The starting design was a 64-residue helical minibinder modelled against a bacterial transcriptional activator domain-containing protein from Acidobacteriota. It laid its second and third helices across a largely helical face of the target. All structures and outcomes here were predicted in silico, and none was measured.

Target sequence: MVAAILRQVVGRESESQADNALVSAFRSQIVRALGEGRWRFADHFCDKLLAEEPRNLEAWLLKGHLAWRHFHDTQAALNCFQRVVILGGFESSNEYVARARNSLAQLLEQLS

Starting design: VFFLFFLSPKEIAKIYFELVDQMIEQFEEKKKEKGKDDDDDDEDELLELLSKIDNLYIFLVRNR

In silico complex, binder last:
Amino acid sequence: MVAAILRQVVGRESESQADNALVSAFRSQIVRALGEGRWRFADHFCDKLLAEEPRNLEAWLLKGHLAWRHFHDTQAALNCFQRVVILGGFESSNEYVARARNSLAQLLEQLS
Amino acid sequence: VFFLFFLSPKEIAKIYFELVDQMIEQFEEKKKEKGKDDDDDDEDELLELLSKIDNLYIFLVRNR
């Protein structure tokens, strides 16, 4: 009983370290892709990062910005910015939430 | 593949980044030889290959 529980804890710790390594690698790839102007690659690696950290507000905000400014996909941009606000909380003072709300306001004004 | 299990996550990541860089370089060289610079189908193929490389990288890190 106790030994089995300890094995599960150790296994989870090892998996957590692997997940941190994956997140770090995909984040580095996002940064490089952005610096090289490879917008589709940045979006690809955001998807990989979000598969590991589904509540990563920065990644959702970036996907929204990519969709809006580089892919010209207004619906995708709206969906991403809405995800930031929903995940971060409507009353949050979080910087990413504030930027997503500002972007939503601009997009909705354009559509009106 | 077996000796990769002796490497740290950082060392595996370095190999992964080098593979991605080489793939992109070969793609860009092939694009220049064709004289085409706006073929989205070529980029679609590149992203598909990249996804396979990502899956291999995830597997290696998680099965250390």

The binder's second helix set Tyr16 and Phe17 near target Gln29 and Ile24 against target Phe41, while its Asp21 and Glu28 formed salt bridges with target Arg32 and Arg38. Along its third helix, Glu43 and Asp44 paired with target Arg40, and Leu46, Leu47 and Leu50 gathered around target Phe41. Farther on, binder Tyr57, Ile58 and Val61 covered target Leu22, and binder Arg62 reached target Asp19 and Glu52. Every substitution below was made in the binder, starting from the best version so far, called the working design.

The first mutant, Tyr16→Phe, came out about level with the start in the prediction and was not kept. Tyrosine had rested on target Gln29, whereas phenylalanine lay against target Ala25 and Phe26. Removing the hydroxyl apparently traded one set of neighbours for another of similar value.

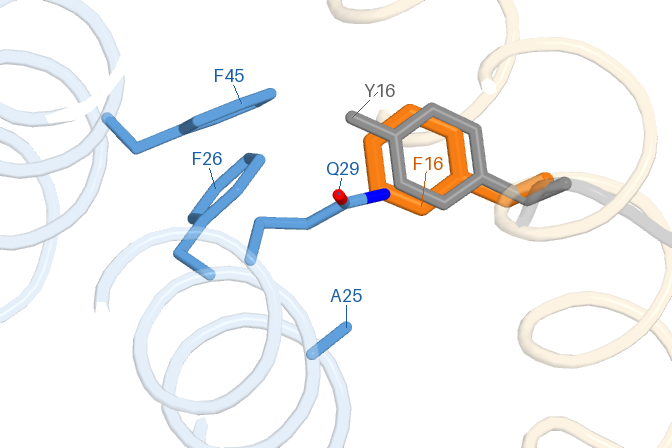
Tyr16→Phe near target Ala25, Phe26, Gln29 and Phe45, with the old side chain in gray, the new one in orange and target residues in blue. Each close-up shows one of several predicted models, with close polar atoms joined by dashes; the text goes by what most predictions agree on, which may be fewer bonds.

Glu28→Met was predicted to bind worse. Glutamate had formed a salt bridge with Arg38 in a target loop, which a neutral methionine cannot do. The mutant could not be placed reliably on the target, so the lost charge pair is a likely explanation rather than a demonstrated one.

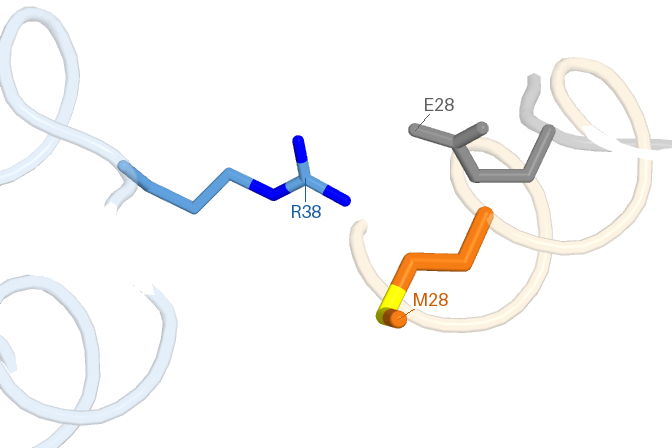
Glu28→Met beside target Arg38.

Phe17→Ile came out behind in the prediction. The ring had spread over target Ala25, Ser28 and Gln29, and the mutant's position was too uncertain to show what replaced those contacts. Isoleucine branches close to the backbone and may have fitted awkwardly against this stretch of helix.

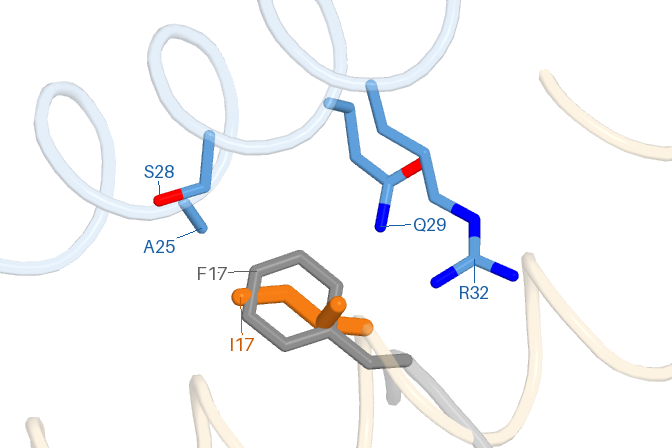
Phe17→Ile with target Ala25, Ser28, Gln29 and Arg32.

With Ile58→Met, the design was predicted to bind worse and had no dependable bound arrangement. Isoleucine had nestled against target Leu22 and Phe26. Methionine is also hydrophobic, but it is longer and more flexible, so this spot may prefer a compact side chain.

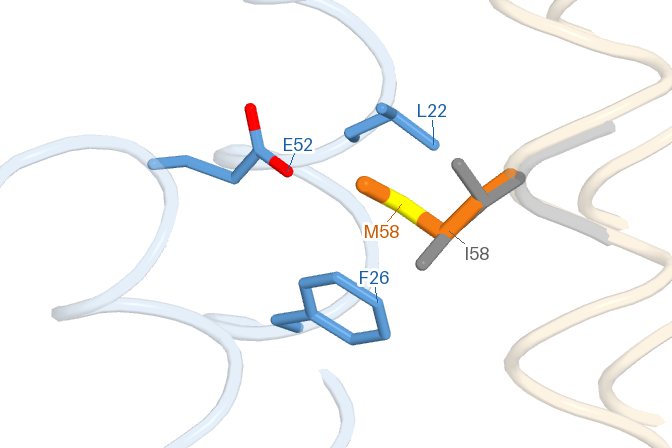
Ile58→Met, overlaid on the earlier design's pose, with target Leu22, Phe26 and Glu52.

Pro9→Phe was predicted to bind far better and became the working design. Proline had only grazed target Ala21, while phenylalanine lay across target Gln17, Ala18 and Ala21. Alanines leave an open, nonpolar surface on a helix, and a broad ring plausibly covered it well. Elsewhere, binder Met23 met target Phe41, and binder Tyr57 gained a hydrogen bond to the backbone of target Ala21.

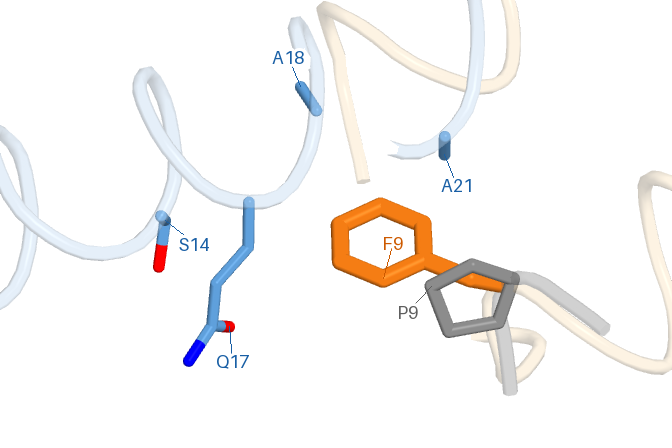
Pro9→Phe with target Ser14, Gln17, Ala18 and Ala21.

Ala13→Val/Phe17→Asp/Tyr57→Phe left predicted binding about the same and was set aside. Val13 just brushed target Ala21 and Ala25, and Asp17 replaced the ring's packing with a hydrogen bond to target Gln29. Phe57 lost the backbone hydrogen bond but still covered target Leu22, Ala25 and Phe26. In this combination, neither the ring at binder position 17 nor the hydroxyl at 57 was essential.

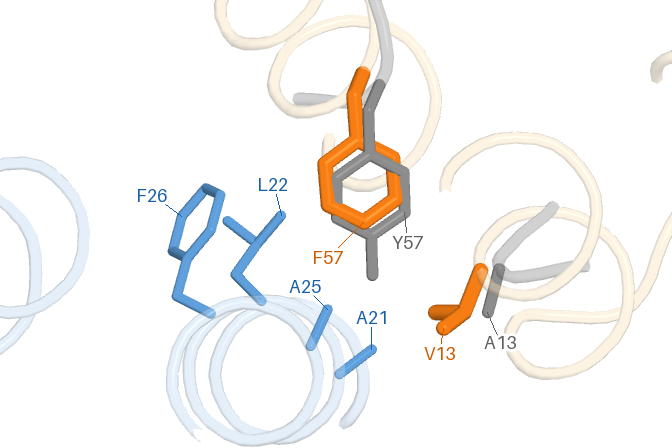
Tyr57→Phe and Ala13→Val with target Ala21, Leu22, Ala25 and Phe26.

Ile24→Trp/Asp44→Tyr/Tyr57→Ile came out far behind the working design in the prediction, with no trustworthy placement. Tryptophan may have crowded target Phe41, where isoleucine had fitted. The other substitutions removed a salt bridge to target Arg40 and the ring over target Leu22, Ala25 and Phe26. Any of the three could have contributed.

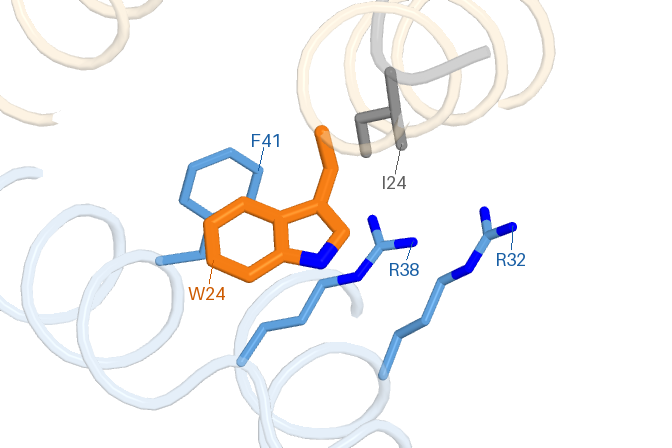
Ile24→Trp with target Arg32, Arg38 and Phe41.

The mutant Glu43→Tyr/Leu46→Ala/Val61→Leu/Arg62→Gln was predicted to bind far worse. It gave up the charges that had paired with target Arg40, Asp19 and Glu52, shortened a side chain on target Phe41, and enlarged one on target Ala18 and Leu22. Losing salt bridges at both ends of the helix may have been costly, but the complex was too uncertain to separate these effects.

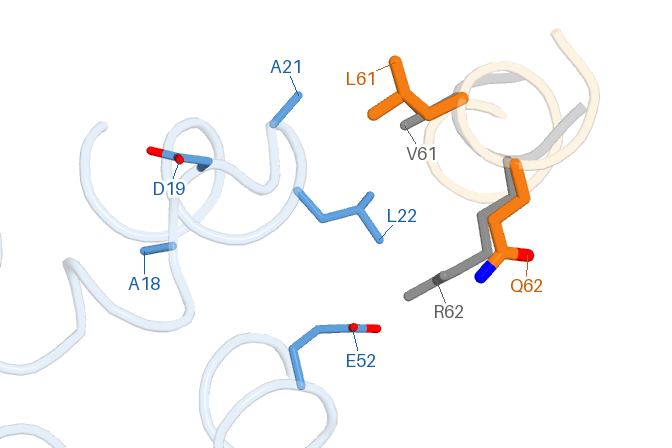
Val61→Leu and Arg62→Gln with target Ala18, Asp19, Ala21, Leu22 and Glu52.

For Leu50→Lys/Ser51→Ala/Asn55→Phe, predicted binding was far worse, and no clear bound structure emerged. Binder Leu50 had sat among target Phe41, His44 and Phe45, whereas binder Ser51 and Asn55 had only skimmed the surface near target Lys48. Burying a charge among those rings would be unfavorable, which makes lysine the natural suspect, although it was never tested alone.

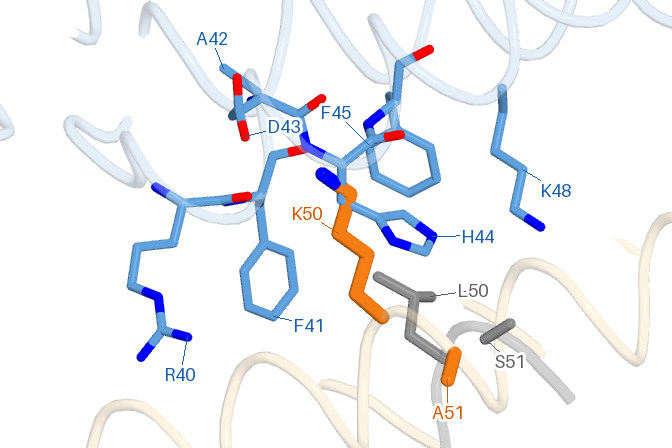
Leu50→Lys and Ser51→Ala, overlaid on the earlier design's pose, with target Arg40, Phe41, His44, Phe45 and Lys48.

Val20→Thr/Asp21→Asn/Ser51→Asn/Tyr57→Trp came out far behind in the prediction and could not be positioned with confidence. Binder Val20 and Ser51 had made only slight contact. Neutralizing binder Asp21, however, removed its salt bridge to target Arg32, and tryptophan may have been too wide for the tyrosine's place against target Leu22, Ala25 and Phe26.

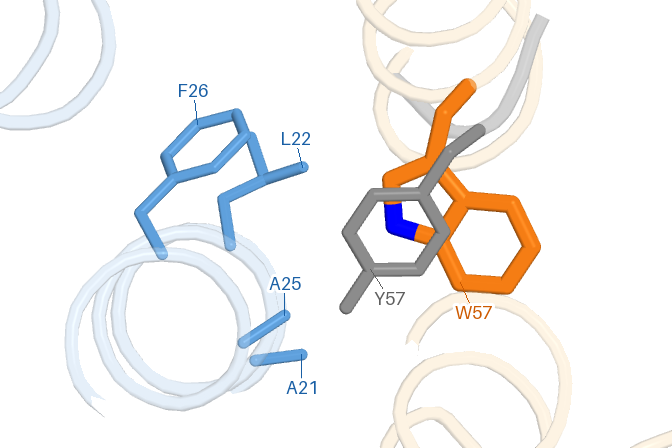
Tyr57→Trp with target Ala21, Leu22, Ala25 and Phe26.

Phe9→Met/Tyr16→Leu/Glu28→Tyr was predicted to bind far worse, and its placement was unresolved. One ring was taken from target Gln17, Ala18 and Ala21, and another from target Ala25, Phe26 and Gln29. The charge partner of target Arg38 went too. That last loss echoed Glu28→Met, though here the missing rings could have mattered as much.

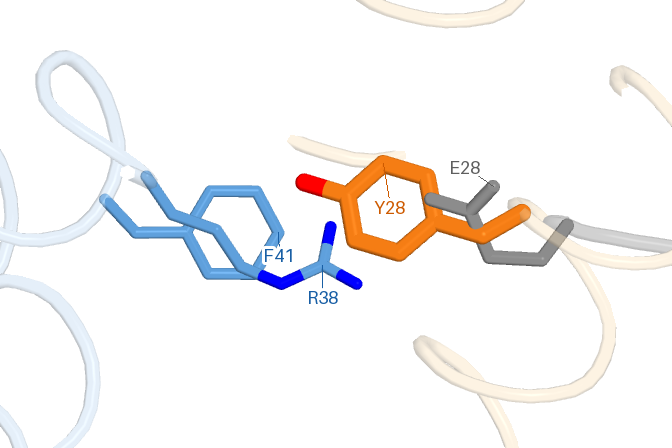
Glu28→Tyr, overlaid on the earlier design's pose, with target Arg38 and Phe41.

Ser51→Glu made no real difference to predicted binding and was not adopted. Serine had scarcely reached target His44 and Lys48, while glutamate leaned on the histidine and formed a salt bridge with the lysine. An exposed charge pair competes with water, which may be why the added contacts brought no evident gain.

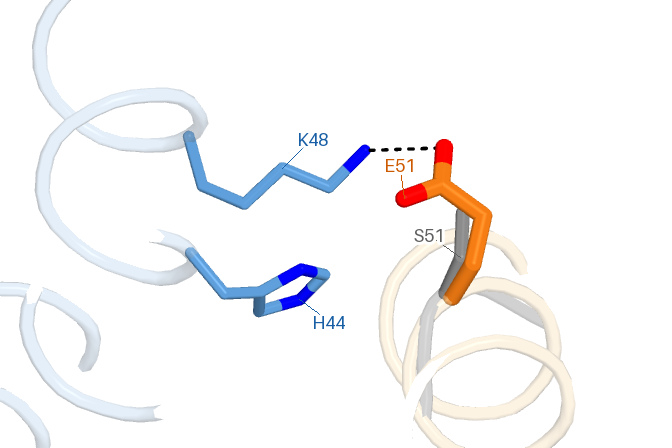
Ser51→Glu with target His44 and Lys48.

Asp54→Ser came out roughly even in the prediction, leaving the working design unchanged. Like aspartate, serine hydrogen-bonded to target His44 and lay against target Lys48, suggesting that a small polar group sufficed. Binder Ile24 and Asn55 gained contacts with target Arg38 and Lys48, respectively, while binder Leu47 lost target His44 and binder Tyr57 lost its backbone hydrogen bond.

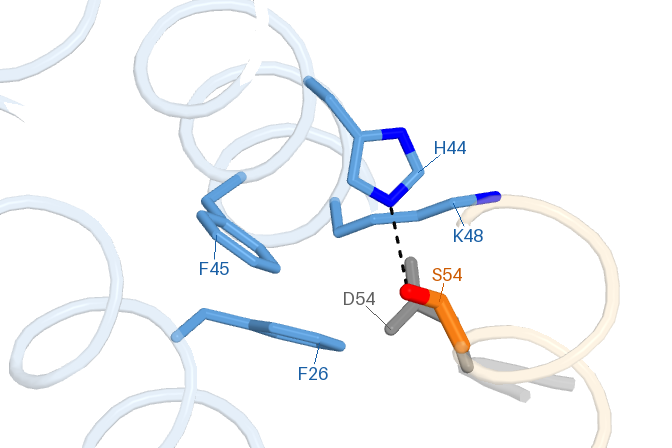
Asp54→Ser with target Phe26, His44, Phe45 and Lys48.

Asp54→Ser/Ile58→Val/Arg62→Lys was predicted to bind better, and all three substitutions were carried forward. Ser54 kept the hydrogen bond to target His44, and the smaller Val58 still touched target Leu22 and Phe26. Lys62 retained the salt bridge to target Glu52 and let go of target Asp19, but rested its hydrocarbon stem on target Leu22. Binder Asn55 again hydrogen-bonded to target Lys48. Since serine alone had been neutral, the gain probably involved one or both of the other substitutions, perhaps through a closer fit around target Leu22.

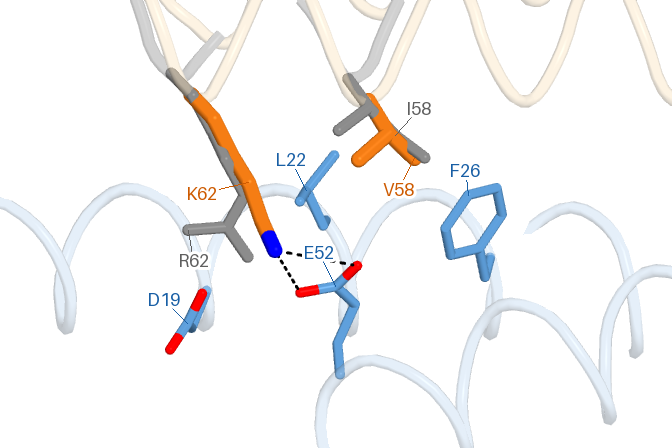
Arg62→Lys and Ile58→Val with target Asp19, Leu22, Phe26 and Glu52.

Ile12→Leu/Ala13→Val/Leu46→Ala came out far behind the new working design in the prediction, without a reliable pose. Binder Ile12 had made no lasting target contact and binder Ala13 had merely grazed target Ala25, so only Leu46, on target Phe41, had been well engaged. These contacts do not readily explain so large a drop.

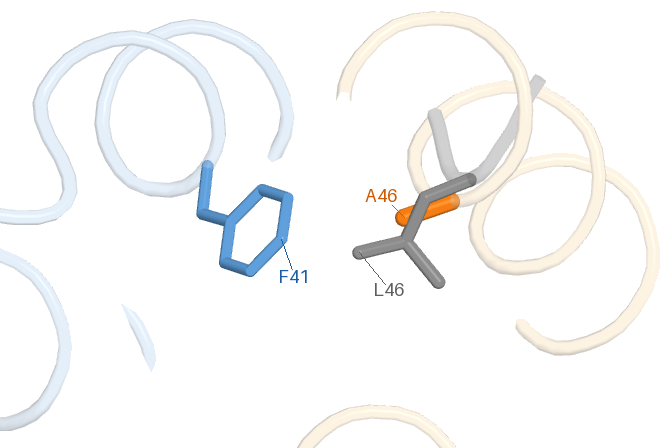
Leu46→Ala beside target Phe41.

Phe9→Tyr/Phe17→Met/Asp44→Asn was predicted to bind far worse. Tyr9 kept target Gln17 and Ala18 but lost target Ala21, and Met17 kept target Ala25 but lost target Gln29. Asn44 offered target Arg40 a hydrogen bond in place of a salt bridge. Each substitution thinned an existing interaction, and the new packing of binder Val20 on target Gln29 and binder Glu28 on target Arg38 evidently did not compensate.

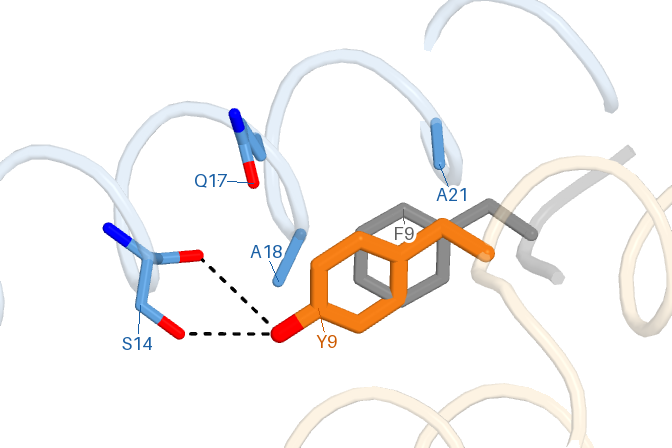
Phe9→Tyr with target Ser14, Gln17, Ala18 and Ala21.

With Phe9→Tyr/Tyr16→Trp/Phe17→Leu/Ile24→Tyr, the design came out far behind in the prediction and lacked a credible bound structure. Larger side chains replaced those against target Ala21, Phe26 and Phe41, while the ring on target Ala25 and Gln29 was removed. Crowding is one possible reading. Tyrosine at binder position 9 and an aromatic at 24 had both appeared in poor mutants before, but never alone.

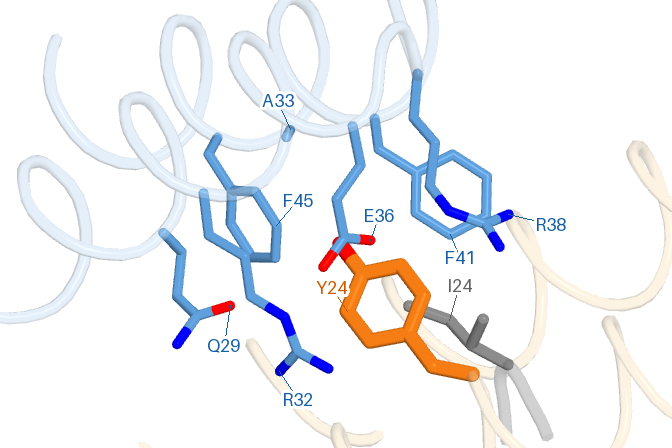
Ile24→Tyr with target Gln29, Arg32, Glu36, Arg38, Phe41 and Phe45.

Tyr16→Phe/Phe27→Tyr/Asp40→Glu/Ser51→Glu came out ahead in the prediction and became the working design. Phe16 touched target Gln29 as well as Phe26. Glu51 packed against and hydrogen-bonded to target His44 and paired with target Lys48, and binder Val20 now reached target Phe45. Binder position 27 still had no steady partner, and position 40 still only brushed target Arg40. The substitutions at 16 and 51 had each been neutral in earlier designs, so the benefit may have depended on the combination or on the changed background.

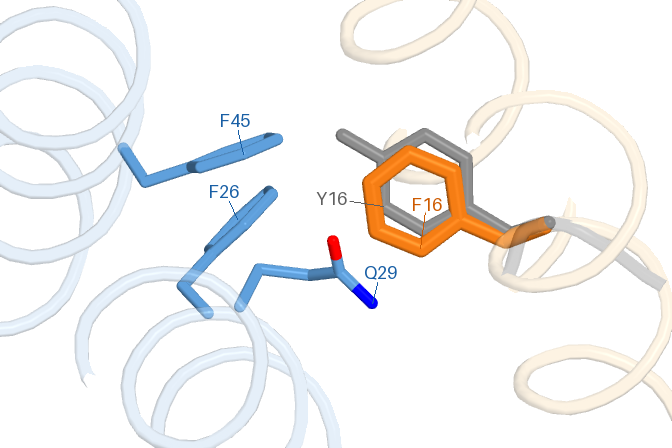
Tyr16→Phe with target Phe26, Gln29 and Phe45.

Lys10→Glu/Phe17→Asp/Leu46→Ala/Arg64→Lys was predicted to bind about as well as the working design and was not kept. Binder positions 10 and 64 made no sustained target contact before or after. Asp17 again hydrogen-bonded to target Gln29, and Ala46 still touched target Phe41. Binder Tyr27 now met that ring too, perhaps making up for the shorter side chain, while binder Glu51 lost its hydrogen bond to target His44. Leu46→Ala had appeared in two poor mutants, yet was tolerated here, which shows the risk of blaming one member of a group.

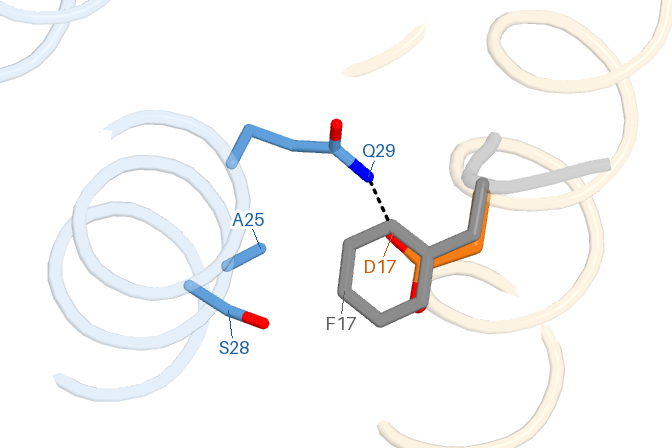
Phe17→Asp with target Ala25, Ser28 and Gln29.

The best design overall carried Pro9→Phe/Tyr16→Phe/Phe27→Tyr/Asp40→Glu/Ser51→Glu/Asp54→Ser/Ile58→Val/Arg62→Lys. It was predicted to bind far better than the start, with a confidently modelled interface.

Final design: VFFLFFLSFKEIAKIFFELVDQMIEQYEEKKKEKGKDDDEDDEDELLELLEKISNLYVFLVKNR

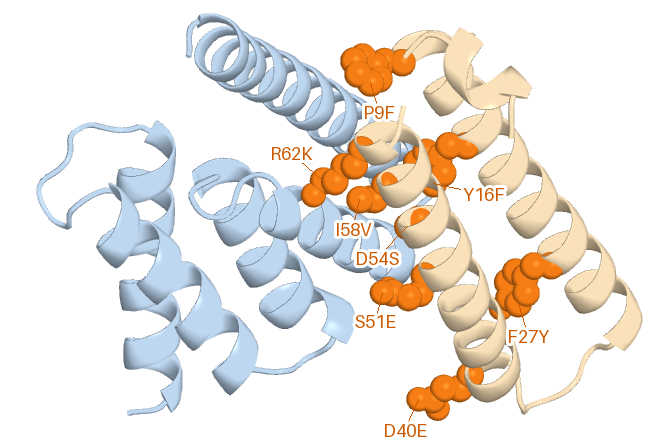
The whole final complex, with the target in pale blue, the binder in pale orange and the side chains that differ from the start as orange spheres.

For this target, the predictions favor a binder that covers two hydrophobic patches and meets the charges around them. The clearest gain came from phenylalanine at binder position 9, over target Gln17, Ala18 and Ala21. The adjoining patch of target Leu22, Ala25 and Phe26 suits rings of phenylalanine or tyrosine size at binder positions 16 and 57, with compact branched side chains at 58 and 61. The second patch, around target Phe41 and Phe45, suits aliphatic residues at binder positions 20, 24, 47 and 50.

Around these patches, the favored design keeps acids at binder positions 21, 28, 43 and 44, facing target Arg32, Arg38 and Arg40, and a lysine at 62, facing target Glu52. Glutamate at binder position 51 and a small polar residue at 54 complement target His44 and Lys48. There is some latitude in the binder, which in certain combinations accepted aspartate at 17 and alanine at 46.

The predictions argue most directly against methionine at binder positions 28 or 58 and isoleucine at 17, each of which was tested alone. On the weaker evidence of combined substitutions, they also discourage tyrosine or methionine at 9, aromatics at 24, lysine at 50, tryptophan at 16 or 57, and removing the acids that face the target's arginines.